Scientist: The target is 5-carboxymethyl-2-hydroxymuconate isomerase from Paenibacillaceae, and the binder is a nanobody, numbered sequentially along the chain.

Target sequence: MEHWISKTRKIIGVGPNFKAFRAEKGITHSEDPFLFLKSPESLTTDEHIHLPLSLSEIICEVEMAVIIGKDAKHITEKDVPSIVAGYALVNDMTASAHFDTGRFKMFDRLTPVGPLVQEIDPCDVTLEMRVNGVLVQRDHTSQMLFSAHWLVSHISDIMTLREGDIILTGTPANPQYGKDGDTIELISPQLGYTKHTIHWGP

Starting nanobody: QVQLVETGGGLVQPGGSLKLSCAASGSSISGYDMGWYRQAPGKQRELVATMSTSGKIISEDSVKGRFTISRDNAKNTVYLQMNSLKPEDTAVYYCNAVYPITYYLSYWGQGTQVTVSS

Predicted starting complex, target first:
Amino acid sequence: MEHWISKTRKIIGVGPNFKAFRAEKGITHSEDPFLFLKSPESLTTDEHIHLPLSLSEIICEVEMAVIIGKDAKHITEKDVPSIVAGYALVNDMTASAHFDTGRFKMFDRLTPVGPLVQEIDPCDVTLEMRVNGVLVQRDHTSQMLFSAHWLVSHISDIMTLREGDIILTGTPANPQYGKDGDTIELISPQLGYTKHTIHWGP
Amino acid sequence: QVQLVETGGGLVQPGGSLKLSCAASGSSISGYDMGWYRQAPGKQRELVATMSTSGKIISEDSVKGRFTISRDNAKNTVYLQMNSLKPEDTAVYYCNAVYPITYYLSYWGQGTQVTVSS
Repeated sequence: MEHWISKTRKIIGVGPNFKAFRAEKGITHSEDPFLFLKSPESLTTDEHIHLPLSLSEIICEVEMAVIIGKDAKHITEKDVPSIVAGYALVNDMTASAHFDTGRFKMFDRLTPVGPLVQEIDPCDVTLEMRVNGVLVQRDHTSQMLFSAHWLVSHISDIMTLREGDIILTGTPANPQYGKDGDTIELISPQLGYTKHTIHWGP
Repeated sequence: QVQLVETGGGLVQPGGSLKLSCAASGSSISGYDMGWYRQAPGKQRELVATMSTSGKIISEDSVKGRFTISRDNAKNTVYLQMNSLKPEDTAVYYCNAVYPITYYLSYWGQGTQVTVSS
């Protein structure tokens, strides 16, 4: 984990990609994925996530991350496996009070990330999130509108992908606010387990 | 924050008509994709019709030709004209507003009951 994190130059996330989450939001008029960037400074492996009160609120979103292992541009879907270093569980946290200013994904520590896992089929991954032990999100990557390989290929036509870059592939329905003291568990039979606790304030 | 309030539901006989209204407050609907959904008891909420900010309409096949979505940005209101109503149209009808640039801004009304029964 540690070595590839130091190489990350950009994190590219995707708007609602799971069919159930799109239905939850009433999304019917989208032809392309909505893409956004997160700063590499948002990455953390800390079990305790300290957030300044000035953010006001955050939303937790379990996702599968794709970690790029080799530089690429204009890569076809079938060739994507040749440039992927692996996959990880991630919390794609959203500073929801900041939608109007465009800063909703920009803040430090908003991307807690789990260990890198290799040799899995990204189309056959189950994602779960529990908050204080209660199951709140669960879905399977076969329910993504845009597959992980498709997203990597599509993004490589927009910008050069570099070793250490991260592509976030979307969250299931029912993302959850993170309150002070909440324990967030990210769980996947294929990607393993990651836990972090939210702390608001100094 | 957008608040949405649906009105115009009620009891109607098969073959009848209703016009639902969705009044918005807190922001102008001109920047939002607007939609109508419905949920019958024990079923999942399903699409009825949506209209994008540019006026593109998507409708569920079972309501095409019978239901018409429209909007009046000056009155900040979205409508659903329902004609040739059938018992299977019985449901709670919900209004939805989605900000198309970021789909995280999505708002739902509390719903209005439509019952089609003789």

All structures and all effects on binding here are computed, taken from a structure prediction model's scoring of the interface, not measured.

Scientist: The first variant changes four neighbours in CDR3 at once: V98H/Y103G/Y104L/L105F. How does it fare?

Colleague: It ranks far lower than the starting design, which stays the incumbent. In the incumbent, V98 packs on the target's G26, Y103 on P16 and I27, and L105 on F99. Y104 lies against F99, F104 and K105, and its backbone hydrogen-bonds to K25. The variant gives no pose reliable enough to read, so its new contacts are unknown. Losing two tyrosines' aromatic surface is a plausible cause, but four substitutions came together and none can be singled out.

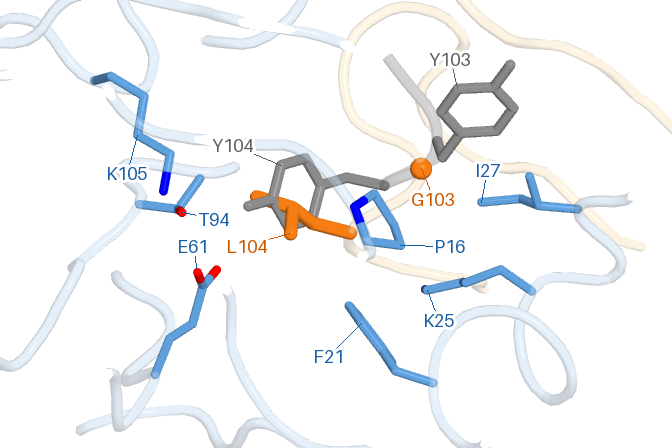
Close-up of Y103G and Y104L, with old side chains gray, new ones orange, and the target's P16, F21, K25, I27, E61, T94 and K105 blue. Each close-up shows one of several predicted models, with close polar atoms joined by dashes; the text counts only contacts that most of the models share.

Scientist: Next, a single substitution in CDR2: S52T, which keeps the hydroxyl and adds a methyl. Does the incumbent tolerate it?

Colleague: Predicted binding is reduced, so S52 stays. S52 packs on the target's H29, while T52 holds no lasting contact with the target. Nearby, the binder's T50 also loses its hydrogen bond to H29. The extra bulk probably fits poorly here.

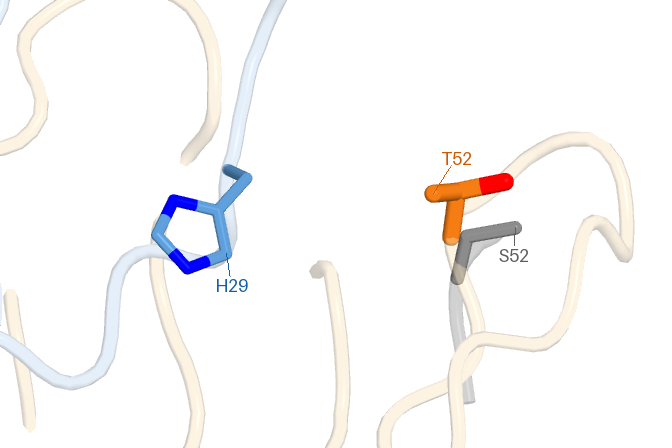
Close-up of S52T beside the target's H29.

Scientist: What about T50S, also in CDR2? That one removes a methyl and keeps the hydroxyl.

Colleague: Predicted affinity increases, and the T50S variant becomes the incumbent. T50 hydrogen-bonds to the target's T28 and H29 and packs on T28. S50 keeps both hydrogen bonds but packs on H29 instead. The smaller side chain may simply sit better between these two residues while keeping the polar group they use.

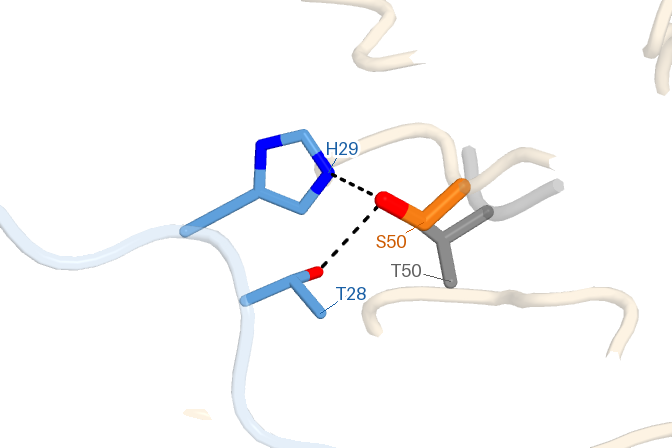
Close-up of T50S with the target's T28 and H29.

Scientist: Now S50N/Y103I/Y104G/S106N, one substitution in CDR2 and three in CDR3.

Colleague: This is predicted to be very harmful, and the incumbent holds. There, S50 bonds to T28 and H29, Y103 packs on the target's P16, F21 and F34, and Y104 packs on F99 and hydrogen-bonds to E61. The S106 side chain hydrogen-bonds to the backbone of K25. No dependable pose comes back for the variant. Y104G strips away a whole aromatic side chain, which likely hurts, though the blame can't be divided among the four.

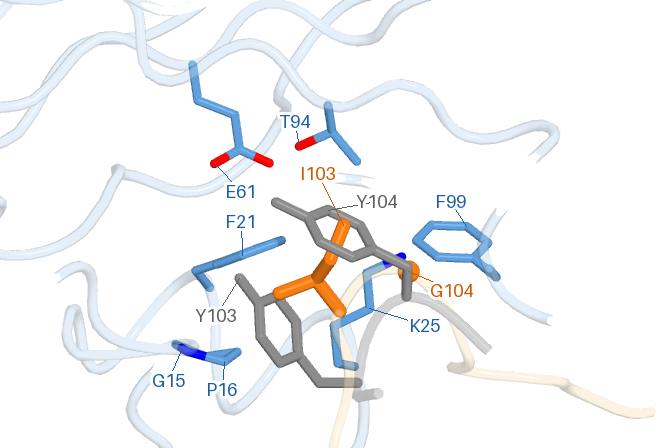
Close-up of Y103I and Y104G, the variant laid onto the earlier design's pose, with the target's G15, P16, F21, K25, E61, T94 and F99.

Scientist: I58M swaps one greasy CDR2 side chain for a longer, more flexible one. Better or worse?

Colleague: Worse: it ranks below the incumbent, and I58 is kept. Oddly, M58 touches more, packing on both T28 and H29 of the target where I58 packs on H29 alone. However, the binder's D33, in CDR1, loses its packing on H29. That loss may matter, but the contacts don't settle the question.

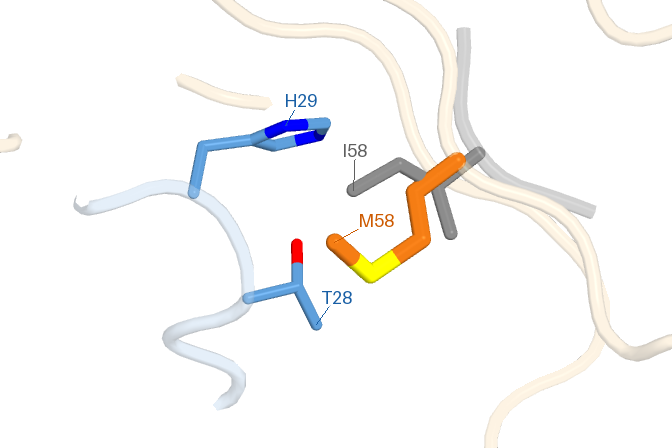
Close-up of I58M with the target's T28 and H29.

Scientist: T102G, in CDR3, leaves almost no side chain. What happens?

Colleague: Predicted binding is improved, and G102 joins S50 in the new incumbent. The position itself does little: T102 only grazes the target's F99 and F104, and G102 only grazes F34 and F104. The gains are in its neighbours. The N96 side chain now hydrogen-bonds to the backbone of K25, Y103 packs on T94, and the backbone of Y104 bonds to K25. Glycine's small size and flexibility may let the loop settle more closely.

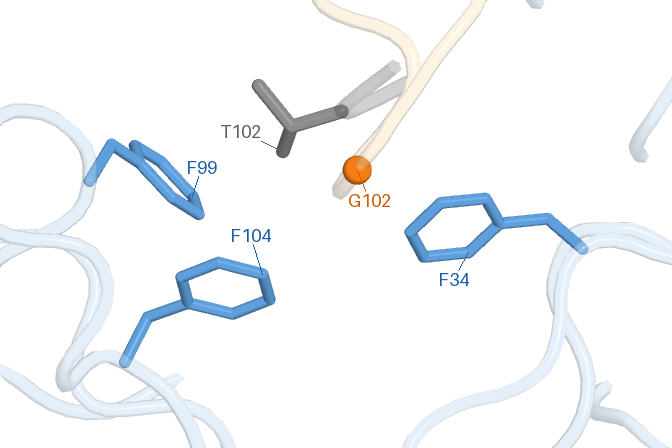
Close-up of T102G with the target's F34, F99 and F104.

Scientist: Back to position 52, this time with an amide: S52N.

Colleague: Predicted binding is essentially unchanged, so the incumbent keeps S52. N52 still packs on the target's H29, but the backbone hydrogen bond from position 52 to H29 disappears, as does D33's packing on H29. Why those losses cost nothing overall isn't clear from the contacts.

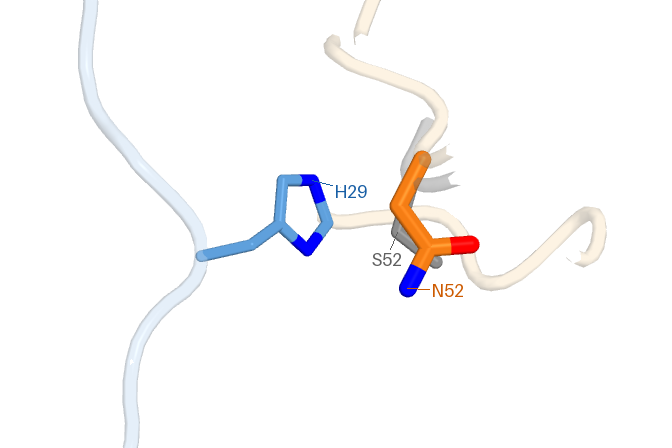
Close-up of S52N beside the target's H29.

Scientist: D33N/S50T/I58L/G102T touches CDR1, CDR2 and CDR3, and puts threonine back at 50 and 102.

Colleague: It ranks far lower, and the incumbent stands. In the incumbent, D33 and I58 both pack on the target's H29, S50 bonds to T28 and H29, and G102 sits lightly near F34 and F104. The variant has no trustworthy pose to compare. It undoes two helpful substitutions while also removing the charge at 33, so the fall can't be pinned on any one change.

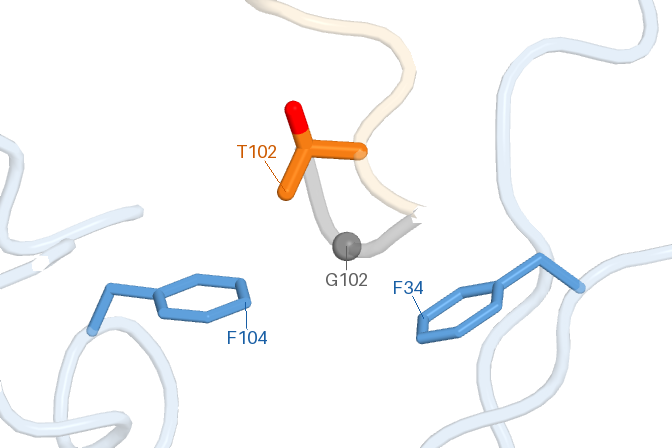
Close-up of G102T, the variant laid onto the earlier design's pose, with the target's F34 and F104.

Scientist: N96P, alone, at the start of CDR3?

Colleague: Predicted affinity decreases sharply; N96 remains. Its side chain hydrogen-bonds to the backbone of the target's K25, something proline's side chain cannot do. P96 packs on G26 instead, and the whole pose shifts. Y37 moves its hydrogen bond from the backbone of G26 to that of I27, L47 loses T28, and S50 loses its hydrogen bond to T28.

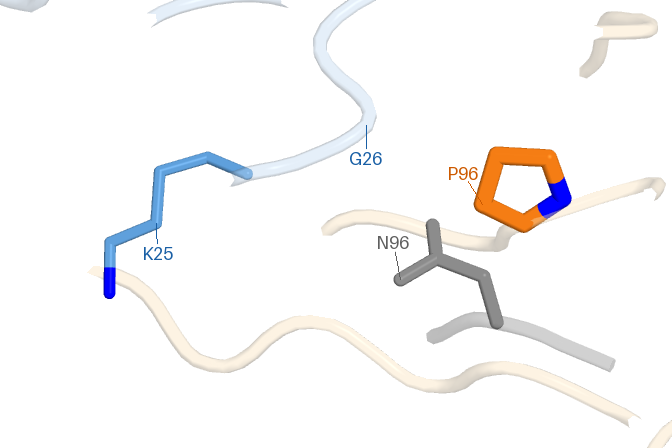
Close-up of N96P with the target's K25 and G26.

Scientist: M34T/Y99S/Y104E/L105F combines a CDR1 substitution with three in CDR3.

Colleague: Predicted to be very harmful, so the incumbent is untouched. Positions 34 and 99 have no lasting target contact before or after, and F105 packs on F99 just as L105 does. The visible change is at 104. Y104 packs on the target's P16, I27 and F34, with a backbone hydrogen bond to K25. E104 loses all of that, packs on F99, and lies near E61. Two negative charges close together should repel, which makes Y104E the likeliest culprit, though not a proven one.

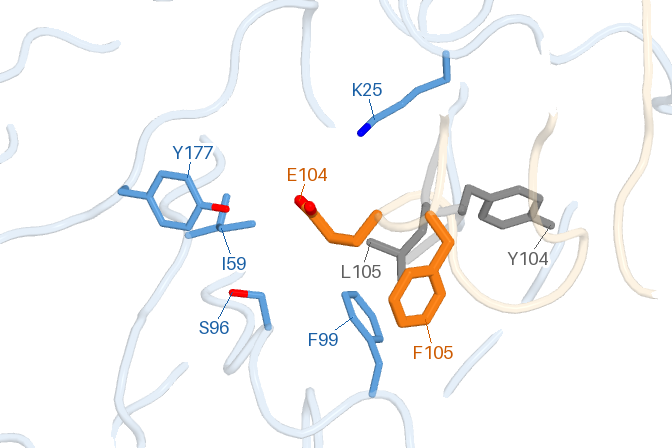
Close-up of Y104E and L105F, the old binder laid onto the new pose, with the target's K25, I59, S96, F99 and Y177.

Scientist: D33N tests CDR1 by itself. The size barely changes, but the negative charge goes.

Colleague: The effect is severe: the variant ranks far lower, and D33 stays. D33 packs on the target's H29; with N33, the model finds no pose it can stand behind. Since the two side chains are so alike in size, the charge is probably what counts, perhaps because histidine can carry a positive one.

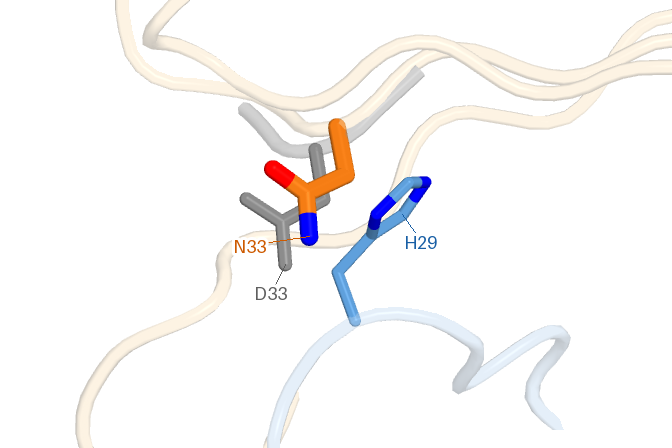
Close-up of D33N beside the target's H29.

Scientist: And D33P, at the same position?

Colleague: Also far worse in prediction, and D33 is kept again. The packing on H29 can't be followed into the variant, whose pose is too uncertain. Proline lacks the acid's charge too, and it is rigid as well, so this result fits the last one without separating the two effects.

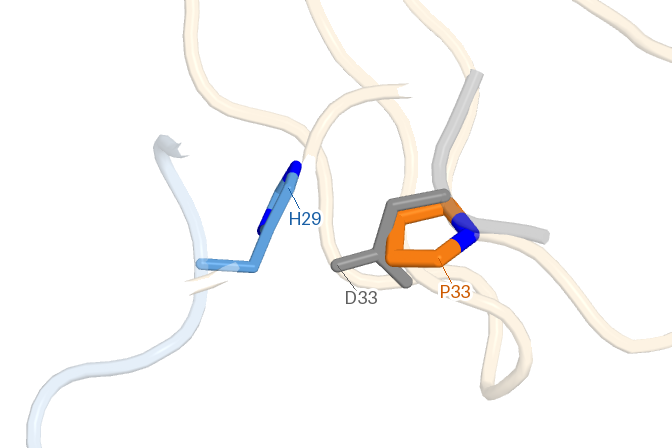
Close-up of D33P, the variant laid onto the earlier design's pose, with the target's H29.

Scientist: P100A/G102L/Y103L/Y104T rebuilds much of the CDR3 tip. Does the added leucine bulk pay?

Colleague: No, predicted binding is greatly reduced, and the incumbent remains. L102 does gain packing on the target's F34, F99 and F104. But Y103 had packed on I59, T94, F99 and F104 and hydrogen-bonded to E61, while L103 packs only on I27. T104 keeps the backbone bond to K25 and the contact with P16, but loses I27 and F34. Leucine has no hydroxyl to replace the bond to E61, a likely part of the cost. Position 100 makes no lasting contact either way.

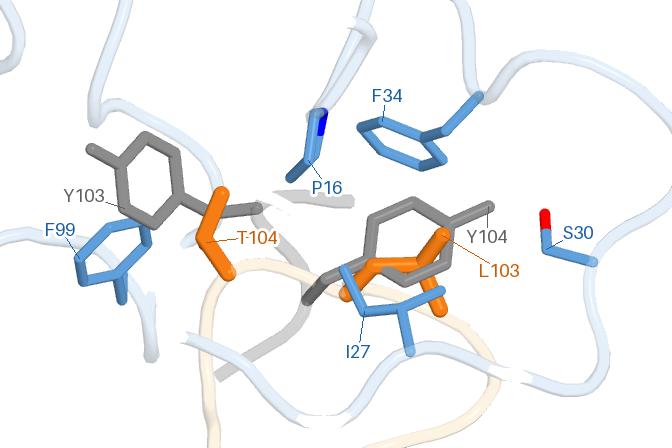
Close-up of Y103L and Y104T, the old binder laid onto the new pose, with the target's P16, I27, S30, F34 and F99.

Scientist: S52R brings a long, positive side chain to CDR2, with the target's E31 in the neighbourhood.

Colleague: It ranks lower, and S52 survives once more. R52 does form a salt bridge with E31, hydrogen-bonds to the backbone of T28 and still packs on H29. Yet the pose shifts, and S50 loses its hydrogen bonds to both T28 and H29. The new charge pairing apparently doesn't repay what a bulkier side chain displaces.

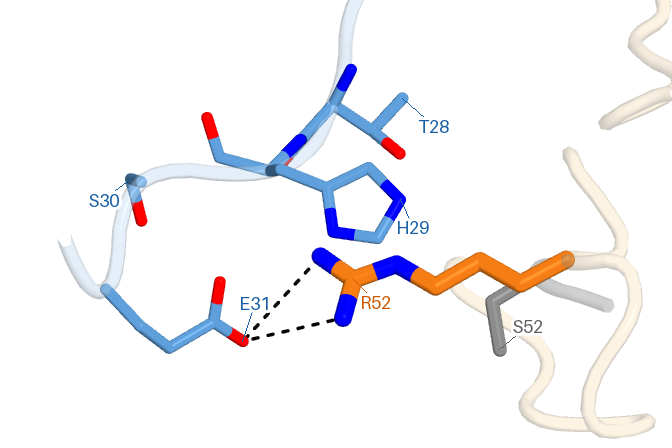
Close-up of S52R with the target's T28, H29, S30 and E31.

Scientist: D33K/S52T/K56G/P100H: one substitution in CDR1, two in CDR2, one in CDR3.

Colleague: Predicted affinity falls steeply, leaving the incumbent in place. There, D33 and S52 pack on the target's H29, K56 only brushes it, and P100 has no steady contact. The variant's pose is too unsure to interpret. D33K reverses a charge where even neutral replacements fare badly, so it is a strong suspect, but the other three changes can't be cleared.

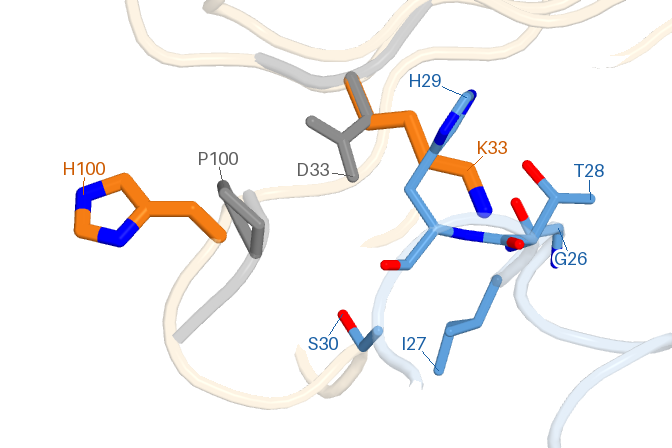
Close-up of D33K and P100H, the variant laid onto the earlier design's pose, with the target's G26, I27, T28, H29 and S30.

Scientist: I58N, then: a polar side chain where isoleucine sits.

Colleague: That is predicted to be strongly harmful, so I58 stays. I58 packs on H29, whereas N58 only skims T28. S50's hydrogen bond to H29, N96's to the backbone of K25, and Y103's packing on I59 all vanish. Y104 gains a hydrogen bond to E61, which doesn't compensate. A polar amide is probably a poor substitute for a greasy side chain here.

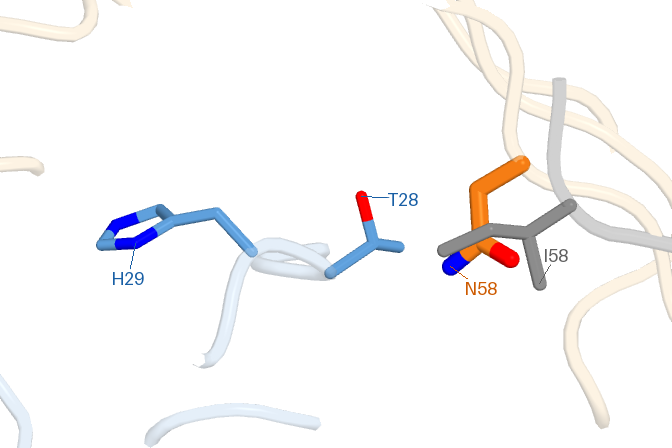
Close-up of I58N with the target's T28 and H29.

Scientist: M34T/M51T/S54N/Y104F covers CDR1, CDR2 and CDR3. Where does it land?

Colleague: It ranks higher, and all four substitutions are carried forward. F104 keeps Y104's packing on the target's P16, I27 and F34 and the backbone hydrogen bond to K25. The tyrosine's hydroxyl had no listed contact there, so its loss may cost little. I58 gains packing on T28, and the backbone of Y103 gains a hydrogen bond to K25. Against that, the backbone bond from M51 to H29 is lost, and so is V98's packing on G26. Positions 34 and 54 make no steady contact. Which substitution helps can't be told.

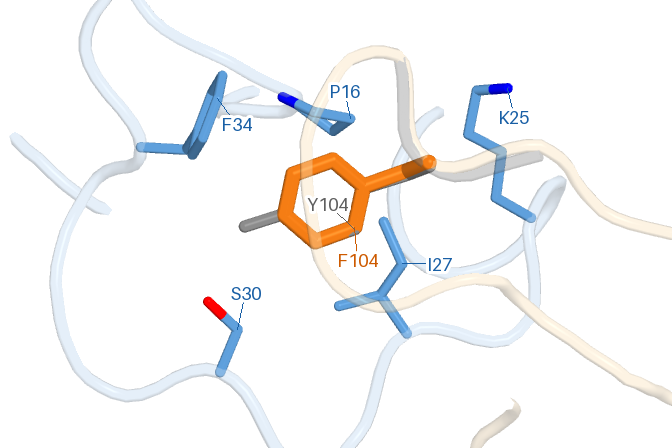
Close-up of Y104F with the target's P16, K25, I27, S30 and F34.

Scientist: So which design finishes on top?

Colleague: This last variant. It carries T50S, T102G, M34T, M51T, S54N and Y104F, and is predicted to bind far better than the starting design.

Final nanobody: QVQLVETGGGLVQPGGSLKLSCAASGSSISGYDTGWYRQAPGKQRELVASTSTNGKIISEDSVKGRFTISRDNAKNTVYLQMNSLKPEDTAVYYCNAVYPIGYFLSYWGQGTQVTVSS

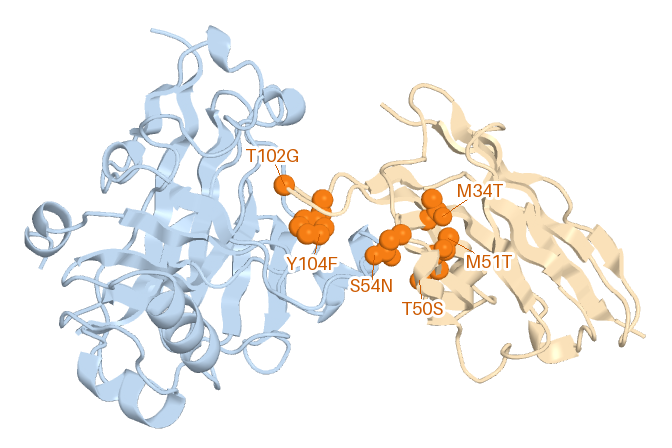
The whole final complex, target pale blue and binder pale orange, with the side chains that differ from the start as orange spheres.

Scientist: What does this target want from a binder, then?

Colleague: The predictions favor three things.

First, a snug, mostly small CDR2 around the target's T28 and H29. Position 50 wants a small hydroxyl, with serine better than threonine. Position 52 suits serine; asparagine is harmless, but threonine and arginine are harmful. Position 58 wants isoleucine, since methionine is worse and asparagine much worse. From CDR1, D33 should keep its negative charge beside H29.

Second, polar anchors on the backbone of the target's 24 to 26 stretch. N96 and S106 reach K25, Y37 reaches G26, and W108 reaches E24, all through their side chains. Proline at 96 is costly; the other three were never tested alone.

Third, aromatic side chains in CDR3 for the target's greasy surface. Y103 packs on I59, T94, F99 and F104 and bonds to E61, while F104 covers P16, I27 and F34. Every non-aromatic replacement at either position sits in a variant that fails, though always alongside other substitutions. An acid at 104, near E61, looks especially risky. Between them and the anchors, glycine at 102 is favored over threonine.

The broader lesson is that an added contact, even a salt bridge, isn't a gain if it disturbs the ones already in place.